The target is a polymerase nucleotidyl transferase domain-containing protein from Bacillales, possibly just one domain of it. The site considered here is a helical stretch and the loop that follows it.

Target sequence: MEPEHIDFFIFGSYLYSVNPNDVDLIVIYDSHIYNGTNIFYECFKLINLIEETLGLPVDVTYLSIDEEIETQFVKIVEAKSINDIFNIGINHCK

Starting antibody Fv: VH: QVQLVQSGAEVKKPGASVKVSCKASGYNITDHGMHWVRQAPGQGLEWMGYILPRTGYAKYNEKFKGKATMTSDTSASTAYMELSSLRSDDTAVYYCARYDILDSALSYWGQGTTVTVSS VL: DIVMTQSPSTLSASVGDRVTITCKASQSVEIFLAWYQQKPGKAPKLLISDATNLQSGVPSRFSGSGSGTEFTLTISSLQPDDFATYFCQQVFYRPLTFGQGTKLEIK

The predicted pose of the binder on its target:
Amino acid sequence: MEPEHIDFFIFGSYLYSVNPNDVDLIVIYDSHIYNGTNIFYECFKLINLIEETLGLPVDVTYLSIDEEIETQFVKIVEAKSINDIFNIGINHCK
Amino acid sequence: QVQLVQSGAEVKKPGASVKVSCKASGYNITDHGMHWVRQAPGQGLEWMGYILPRTGYAKYNEKFKGKATMTSDTSASTAYMELSSLRSDDTAVYYCARYDILDSALSYWGQGTTVTVSS
Amino acid sequence: DIVMTQSPSTLSASVGDRVTITCKASQSVEIFLAWYQQKPGKAPKLLISDATNLQSGVPSRFSGSGSGTEFTLTISSLQPDDFATYFCQQVFYRPLTFGQGTKLEIK
Repeated sequence: MEPEHIDFFIFGSYLYSVNPNDVDLIVIYDSHIYNGTNIFYECFKLINLIEETLGLPVDVTYLSIDEEIETQFVKIVEAKSINDIFNIGINHCK
Repeated sequence: QVQLVQSGAEVKKPGASVKVSCKASGYNITDHGMHWVRQAPGQGLEWMGYILPRTGYAKYNEKFKGKATMTSDTSASTAYMELSSLRSDDTAVYYCARYDILDSALSYWGQGTTVTVSS
Repeated sequence: DIVMTQSPSTLSASVGDRVTITCKASQSVEIFLAWYQQKPGKAPKLLISDATNLQSGVPSRFSGSGSGTEFTLTISSLQPDDFATYFCQQVFYRPLTFGQGTKLEIK
């Protein structure tokens, strides 16, 4: 397993609209390493970077791995991995 | 060198509007958010919001929604902040400031624009 | 909104003194706090970012500490150039909020 256990997905209008109004971002984290509080601060600068680079507000949904397994949110909203979209290997916020 | 140069002081009557400019040099304005900060005479600093010049997206402190409008012209490397329906309590110095993500702070500031609203 | 409360509001000290200014947040802002210096008639100048990171060109007598809800700015040996008003600012939550300021007077 990678030492960083955070995965990023995008869904919604950013994937499918010519003129999206926001970026819908999903952050999936390993709850053995992070909790609901420290994941916010671990990703803070990256979220700001995405917002400034794309020039769009970022709406973030945070899910633990267990919560994603239970909800299947990535599949339901047809989210795409940020690595697949931007052809980059981002696996951690630090 | 990064530099933010603001337009000159303004004296306005109540009910008028004012548009303050902030010209950036030494970097591409589409790479950073531009924030606006107010300081009333003898008072502290108050965050008004920011604009992301790449798209023109602006985020406002709720206190200033309807009062302030933030825009930019990337070809002129300039951000703007317009205040409408001016009142005497809008008298303040208005600063533009560049937000730097690595610092999580407002790293570069314009010199300030004094707006005086009097009858 | 996150309320940032500075203390003291006014501080009088002599050249060479060690001075400490405190900033308290109404809830945790983690490390995302900045300190600014403002001299009369001038724009604020960033001194410290991320609670502890001294900015380039800022004298090493300035230091910051703290995390969560309590932060301090320390000047280890006060110089005449340090007469100013100092502001903290949190950048973790929107709206971004400043402390009310601490006026440092040098005798």

All structures and outcomes here come from computational prediction rather than laboratory measurement. Binder residues carry H: or L: for the heavy or light chain, and target residues have no prefix. Numbering is sequential along each chain. Each variant is built on the baseline, the best design so far, and compared with it.

## Variant 1

The starting design has no reliable pose, so its contacts are unknown. How does H:Thr55Trp + H:Ile101Tyr, in CDR-H2 and CDR-H3, fare?

The pair is predicted to be deleterious, and the start remains the baseline. The variant cannot be placed reliably either, so no contacts explain the result.

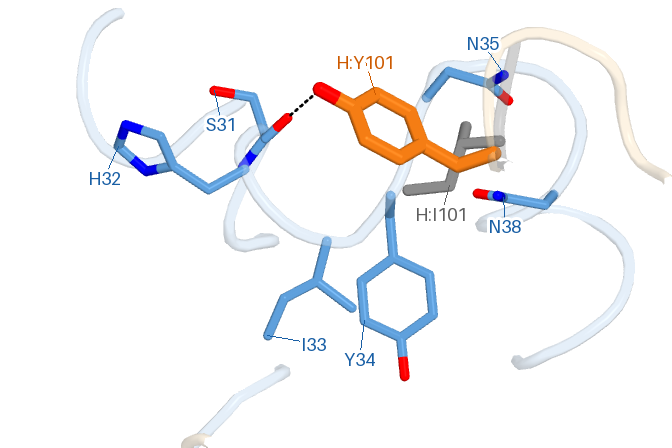
H:Ile101Tyr near target Ser31 to Asn35 and Asn38, with the old binder overlaid on the new pose (old side chain gray, new orange, target residues blue). In every panel, a dashed line is a polar contact in that particular model; the text follows the consensus of the predictions, so the two can differ.

## Variant 2

With the contacts of H:Ile101 still unknown, what does H:Ile101Val do alone?

The modelled interaction gets much stronger, and this variant becomes the baseline. H:Val101 rests against Lys45, Asn48, Leu49 and Glu52 on the target helix. Valine keeps isoleucine's branched, nonpolar character with one carbon fewer, which suggests that space here is tight.

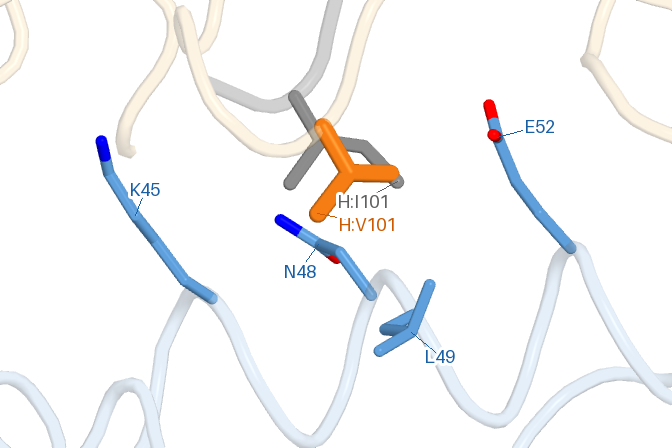
H:Ile101Val with target Lys45, Asn48, Leu49 and Glu52.

## Variant 3

H:Leu52 in CDR-H2 lies against Glu51, Glu52 and Gly55. What follows from H:Leu52Asp?

It is predicted to be highly damaging and is dropped. The binder no longer has a dependable pose. Aspartate probably sacrifices nonpolar packing while bringing a negative charge close to the target's glutamates.

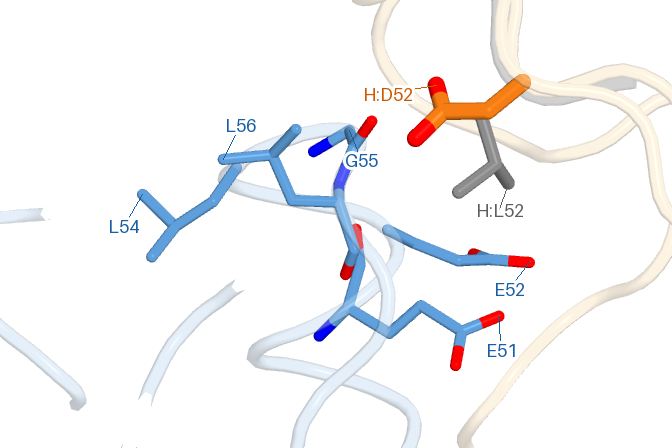
H:Leu52Asp overlaid on the earlier pose, with target Glu51, Glu52 and Leu54 to Leu56.

## Variant 4

H:Val101 sits among Lys45, Asn48, Leu49 and Glu52, while L:Glu30 in CDR-L1 touches Tyr41. What is the effect of H:Val101Leu + L:Glu30Tyr?

The variant is expected to be a much weaker binder, so the baseline stands. Its placement is uncertain. Leucine may be too bulky for valine's space, but the two substitutions cannot be judged separately here.

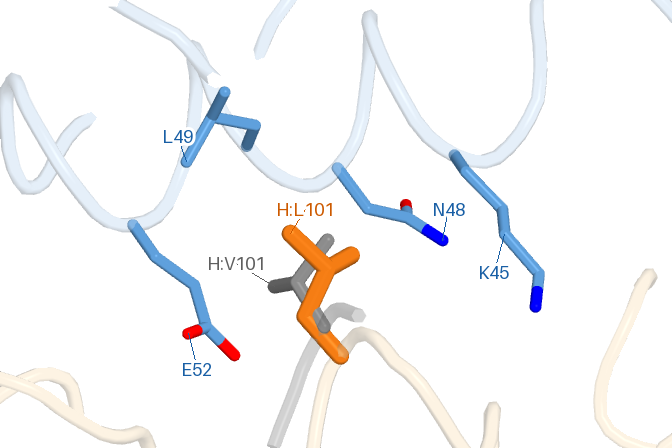
H:Val101Leu with target Lys45, Asn48, Leu49 and Glu52.

## Variant 5

H:Thr30 in CDR-H1 grazes Glu52. H:Arg54 in CDR-H2 hydrogen-bonds to the Thr53 backbone and lies against Thr53 and Leu54. How does H:Thr30Ser + H:Arg54Trp compare?

The modelled interaction gets much weaker, and neither substitution is kept. No trustworthy pose emerges. Losing arginine's flexible reach to the backbone is a plausible cause, though serine may contribute.

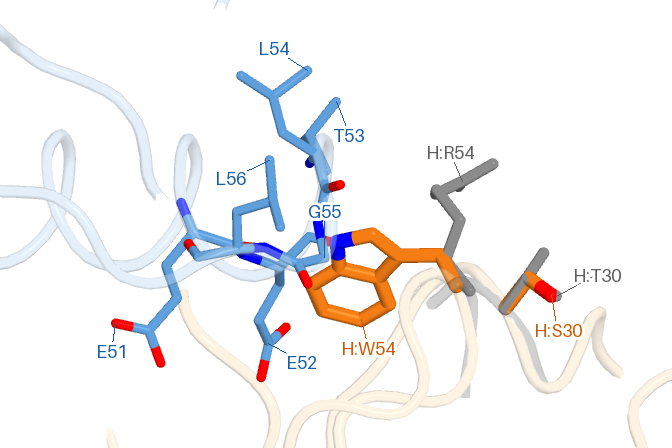
H:Thr30Ser + H:Arg54Trp overlaid on the earlier pose, with target Glu51 to Leu56.

## Variant 6

H:Arg54 engages Thr53 and Leu54, and H:Val101 meets the helix between Lys45 and Glu52. What happens with H:Arg54Val + H:Val101Asp?

This pair is predicted to be strongly deleterious and is discarded. H:Val54 only brushes Glu52, Leu54 and Gly55, without the hydrogen bond, and H:Asp101 touches just Asn48. H:Leu52 also loses Glu52, and H:Thr55 loses Leu56. Both the shorter reach of H:Val54 and the new charge near Glu52 could be responsible.

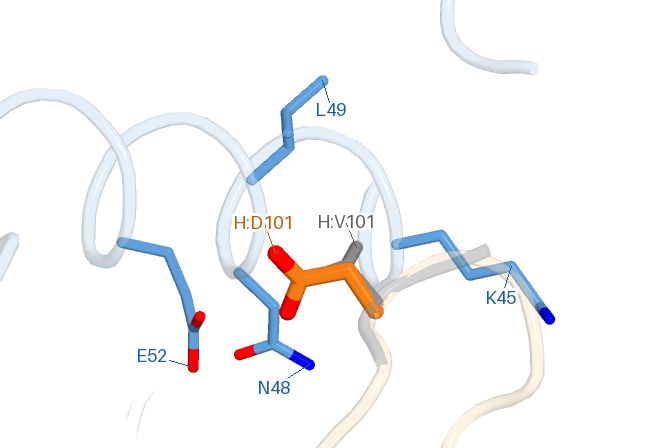
H:Val101Asp with target Lys45, Asn48, Leu49 and Glu52.

## Variant 7

H:Leu102 in CDR-H3 hydrogen-bonds through its backbone to Lys45, and L:Glu30 rests on Tyr41. What does H:Leu102Glu + L:Glu30Asp do?

The pair is predicted to be beneficial, and both substitutions enter the baseline. Each position keeps its contact, while new hydrogen bonds join H:Tyr99 to Asn48 and L:Ser28 to Tyr41. Glutamate may suit the positive charge of Lys45, or the shorter aspartate may let CDR-L1 settle, but neither can be credited alone.

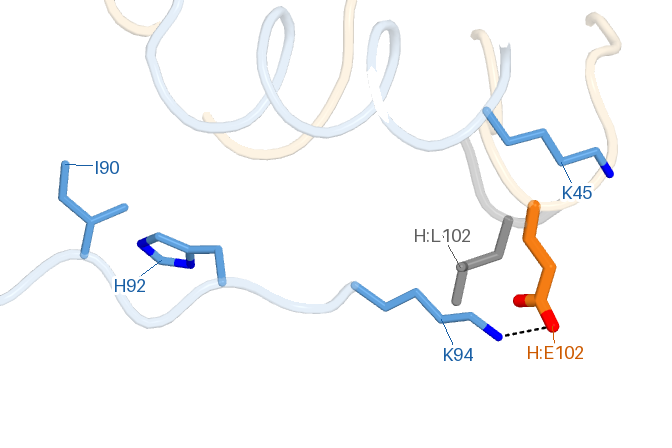
H:Leu102Glu with target Lys45, Ile90, His92 and Lys94.

## Variant 8

H:Leu52 now spans Glu51, Glu52, Gly55 and Leu56. How does the smaller side chain of H:Leu52Val fare?

A much weaker binder is expected, so leucine stays. Valine reaches only Gly55, and H:Arg54 loses Leu54. New packing of H:Tyr57 on Gly55 and H:Tyr99 on Asn48 apparently cannot compensate. Valine seems too short to bridge helix and loop.

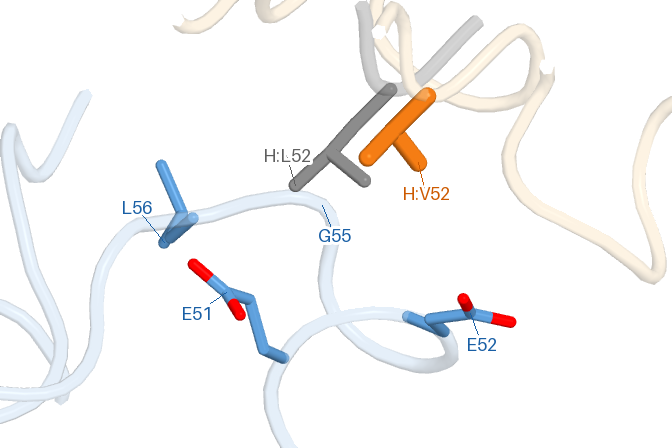
H:Leu52Val with target Glu51, Glu52, Gly55 and Leu56.

## Variant 9

L:Thr52 in CDR-L2 makes no consistent contact with the target. What comes of L:Thr52Ser?

It is predicted to be neutral, and the baseline keeps threonine. Serine does not engage the target either, which probably explains why the missing methyl group matters so little.

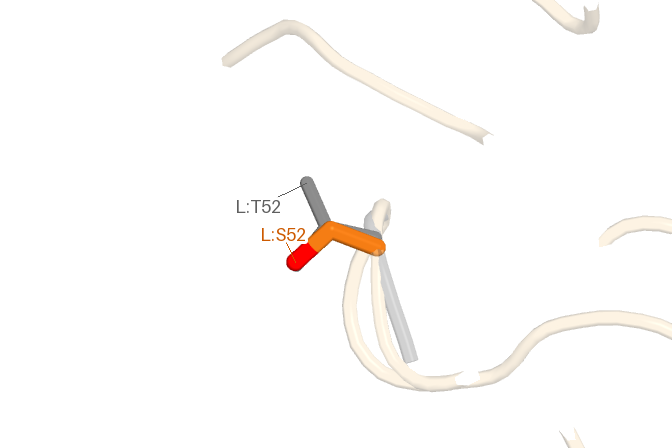
L:Thr52Ser, with no target residue near enough to draw.

## Variant 10

H:Thr30 lightly touches Glu52, and H:Tyr99 in CDR-H3 hydrogen-bonds to Asn48. What is the effect of H:Thr30His + H:Tyr99Lys?

The modelled interaction gets weaker, and the pair is set aside. H:His30 still only grazes Glu52, while H:Lys99 skims Asn48 and Glu52 without forming a salt bridge. The lost hydrogen bond is a likely cost, although a histidine effect cannot be excluded.

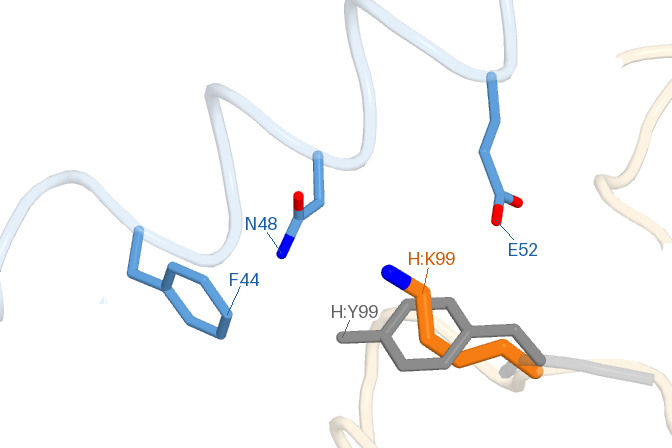
H:Tyr99Lys with target Phe44, Asn48 and Glu52.

## Variant 11

H:Leu52 covers Glu51, Glu52, Gly55 and Leu56, while L:Val91 in CDR-L3 just reaches Phe44. How does enlarging both, with H:Leu52Phe + L:Val91Ile, turn out?

It is predicted to be severely damaging, leaving the baseline unchanged. H:Phe52 lies on Glu52, Leu54 and Gly55, and L:Ile91 remains marginal at Phe44. The salt bridge from L:Arg94 to Glu51 disappears. The ring may disturb the fit around Glu51, though its effect is not isolated.

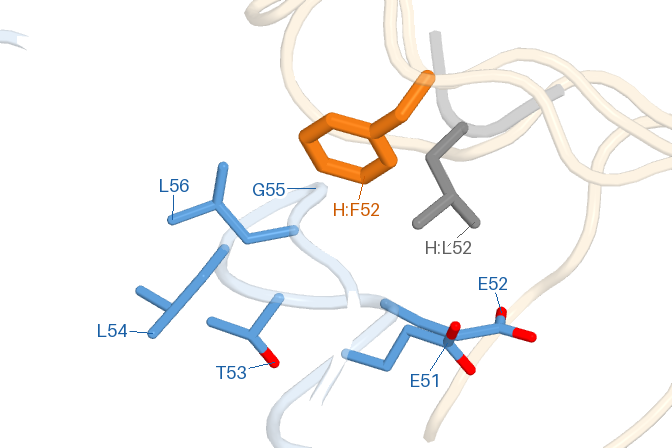
H:Leu52Phe with target Glu51 to Leu56.

## Variant 12

H:Val101 contacts Lys45, Asn48, Leu49 and Glu52, and L:Phe92 in CDR-L3 meets Phe40, Tyr41 and Phe44. What follows from H:Val101Gln + L:Phe92Thr?

The variant is expected to be a far weaker binder and is not kept. Its pose is unresolved. Both substitutions put polar groups at packing positions, and glutamine may also be too long, but their shares are unknown.

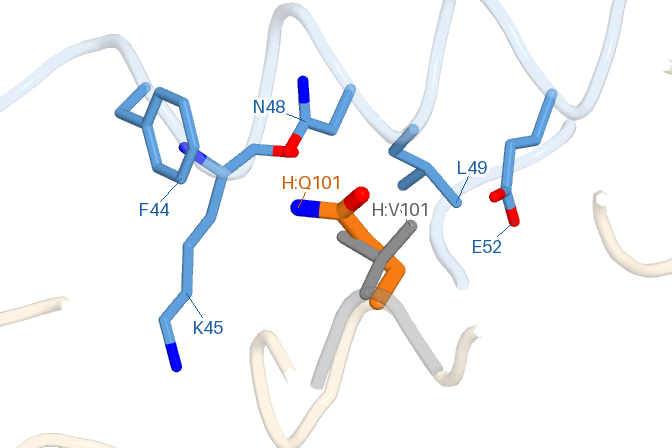
H:Val101Gln overlaid on the earlier pose, with target Phe44, Lys45, Asn48, Leu49 and Glu52.

## Variant 13

L:Phe92 sits against the aromatic patch of Phe40, Tyr41 and Phe44. What does L:Phe92Val do alone?

It is predicted to be advantageous and joins the baseline. Valine touches the same residues, while neighbouring L:Tyr93 gains packing on Phe40 and a hydrogen bond to Tyr41. L:Ser28 now bonds to Tyr41 through its backbone instead of its side chain. A smaller nonpolar residue may let the surrounding loops fit more closely.

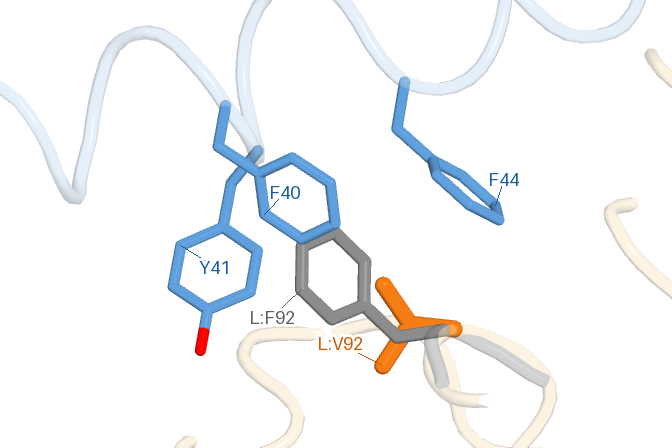
L:Phe92Val with target Phe40, Tyr41 and Phe44.

## Variant 14

L:Asp30 rests against Tyr41. How does L:Asp30Tyr compare?

The modelled interaction gets weaker, so aspartate remains. Tyrosine contacts Phe40 and Tyr41, and packing appears between L:Ile31 and Tyr41, L:Val91 and Phe44, and H:Leu52 and Leu56. However, Tyr41 loses its bond to the L:Ser28 backbone and its contact with L:Val92, and L:Tyr93 leaves Phe40. The bulky ring seems to displace interactions worth more than those it adds.

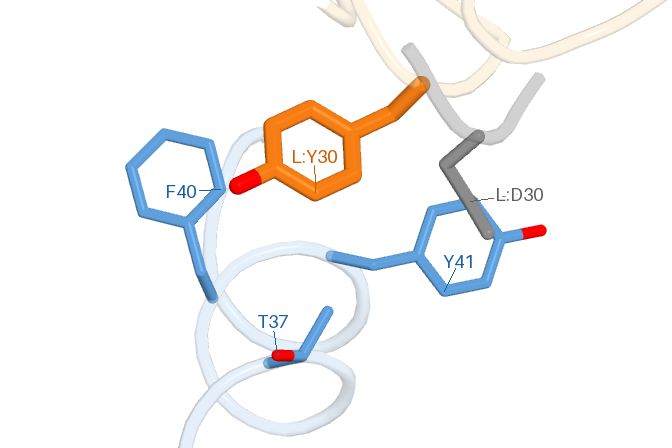
L:Asp30Tyr with target Thr37, Phe40 and Tyr41.

## Variant 15

H:Thr55 touches Gly55 and hydrogen-bonds to its backbone, while L:Asp30 contacts Tyr41. What happens with H:Thr55Ser + L:Asp30Tyr?

The pair is predicted to be deleterious, and the baseline holds. Serine preserves threonine's contacts. L:Tyr30 lies on Thr37 and Phe40, and L:Ile31 gains Tyr41. The hydrogen bonds from H:Tyr99 to Asn48 and from the L:Ser28 backbone to Tyr41 vanish, as does packing between L:Val92 and Tyr41. Tyrosine is the likelier cause, given its effect alone.

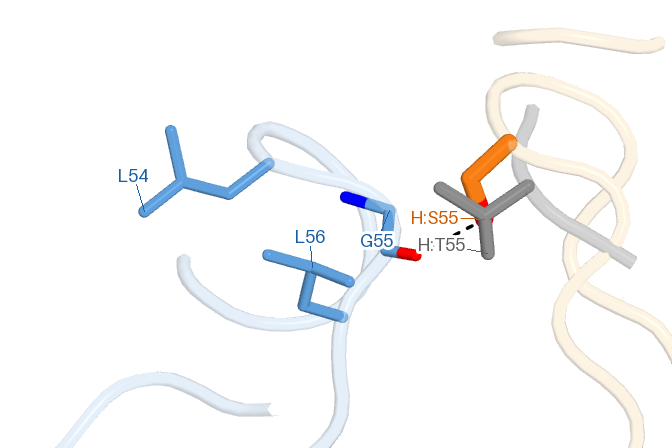
H:Thr55Ser with target Leu54, Gly55 and Leu56.

## The final design

Variant 13 is the best overall and is expected to be a much stronger binder than the start. It carries H:Ile101Val + H:Leu102Glu + L:Glu30Asp + L:Phe92Val, and its interface is predicted with confidence.

Final sequence: VH: QVQLVQSGAEVKKPGASVKVSCKASGYNITDHGMHWVRQAPGQGLEWMGYILPRTGYAKYNEKFKGKATMTSDTSASTAYMELSSLRSDDTAVYYCARYDVEDSALSYWGQGTTVTVSS VL: DIVMTQSPSTLSASVGDRVTITCKASQSVDIFLAWYQQKPGKAPKLLISDATNLQSGVPSRFSGSGSGTEFTLTISSLQPDDFATYFCQQVVYRPLTFGQGTKLEIK

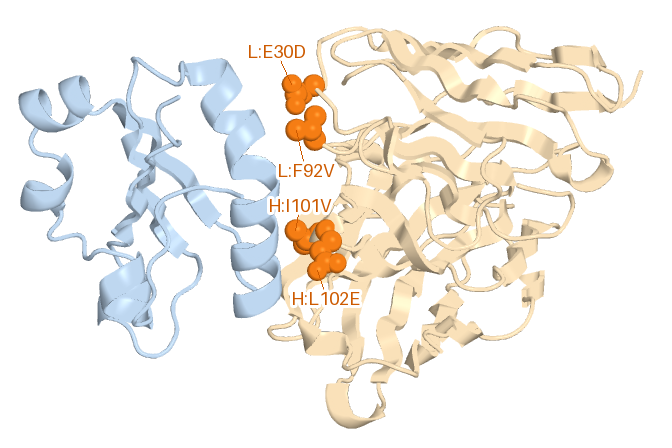
The final complex, with the target pale blue, the binder pale orange and side chains that differ from the start as orange spheres.

## What this target wants

Along the helix, the predictions favor a compact nonpolar residue, H:Val101, against Lys45, Asn48, Leu49 and Glu52. Even isoleucine fares far worse. Polar contacts surround it: H:Tyr99 bonds to Asn48, H:Tyr50 to Glu51, and the backbones of H:Gly33 and H:Glu102 to Glu52 and Lys45 respectively. Salt bridges pair L:Asp50 with Lys45 and L:Arg94 with Glu51.

Where helix meets loop, they favor the medium-sized, nonpolar H:Leu52, with H:Arg54 and H:Thr55 offering hydrogen bonds to the target backbone and H:Tyr57 covering Pro57. At the aromatic patch, they favor the small L:Val92 and L:Asp30 alongside the rings of L:Phe32 and L:Tyr93.

The predictions argue against shortening H:Leu52 or making it acidic, and against tyrosine at L:30 or phenylalanine at L:92. Phenylalanine at H:52, larger or polar residues at H:101, and replacements of H:Arg54 or H:Tyr99 also look unfavorable, though that evidence comes mostly from paired substitutions. Overall, they favor side chains that fit the available space and preserve their neighbours' contacts.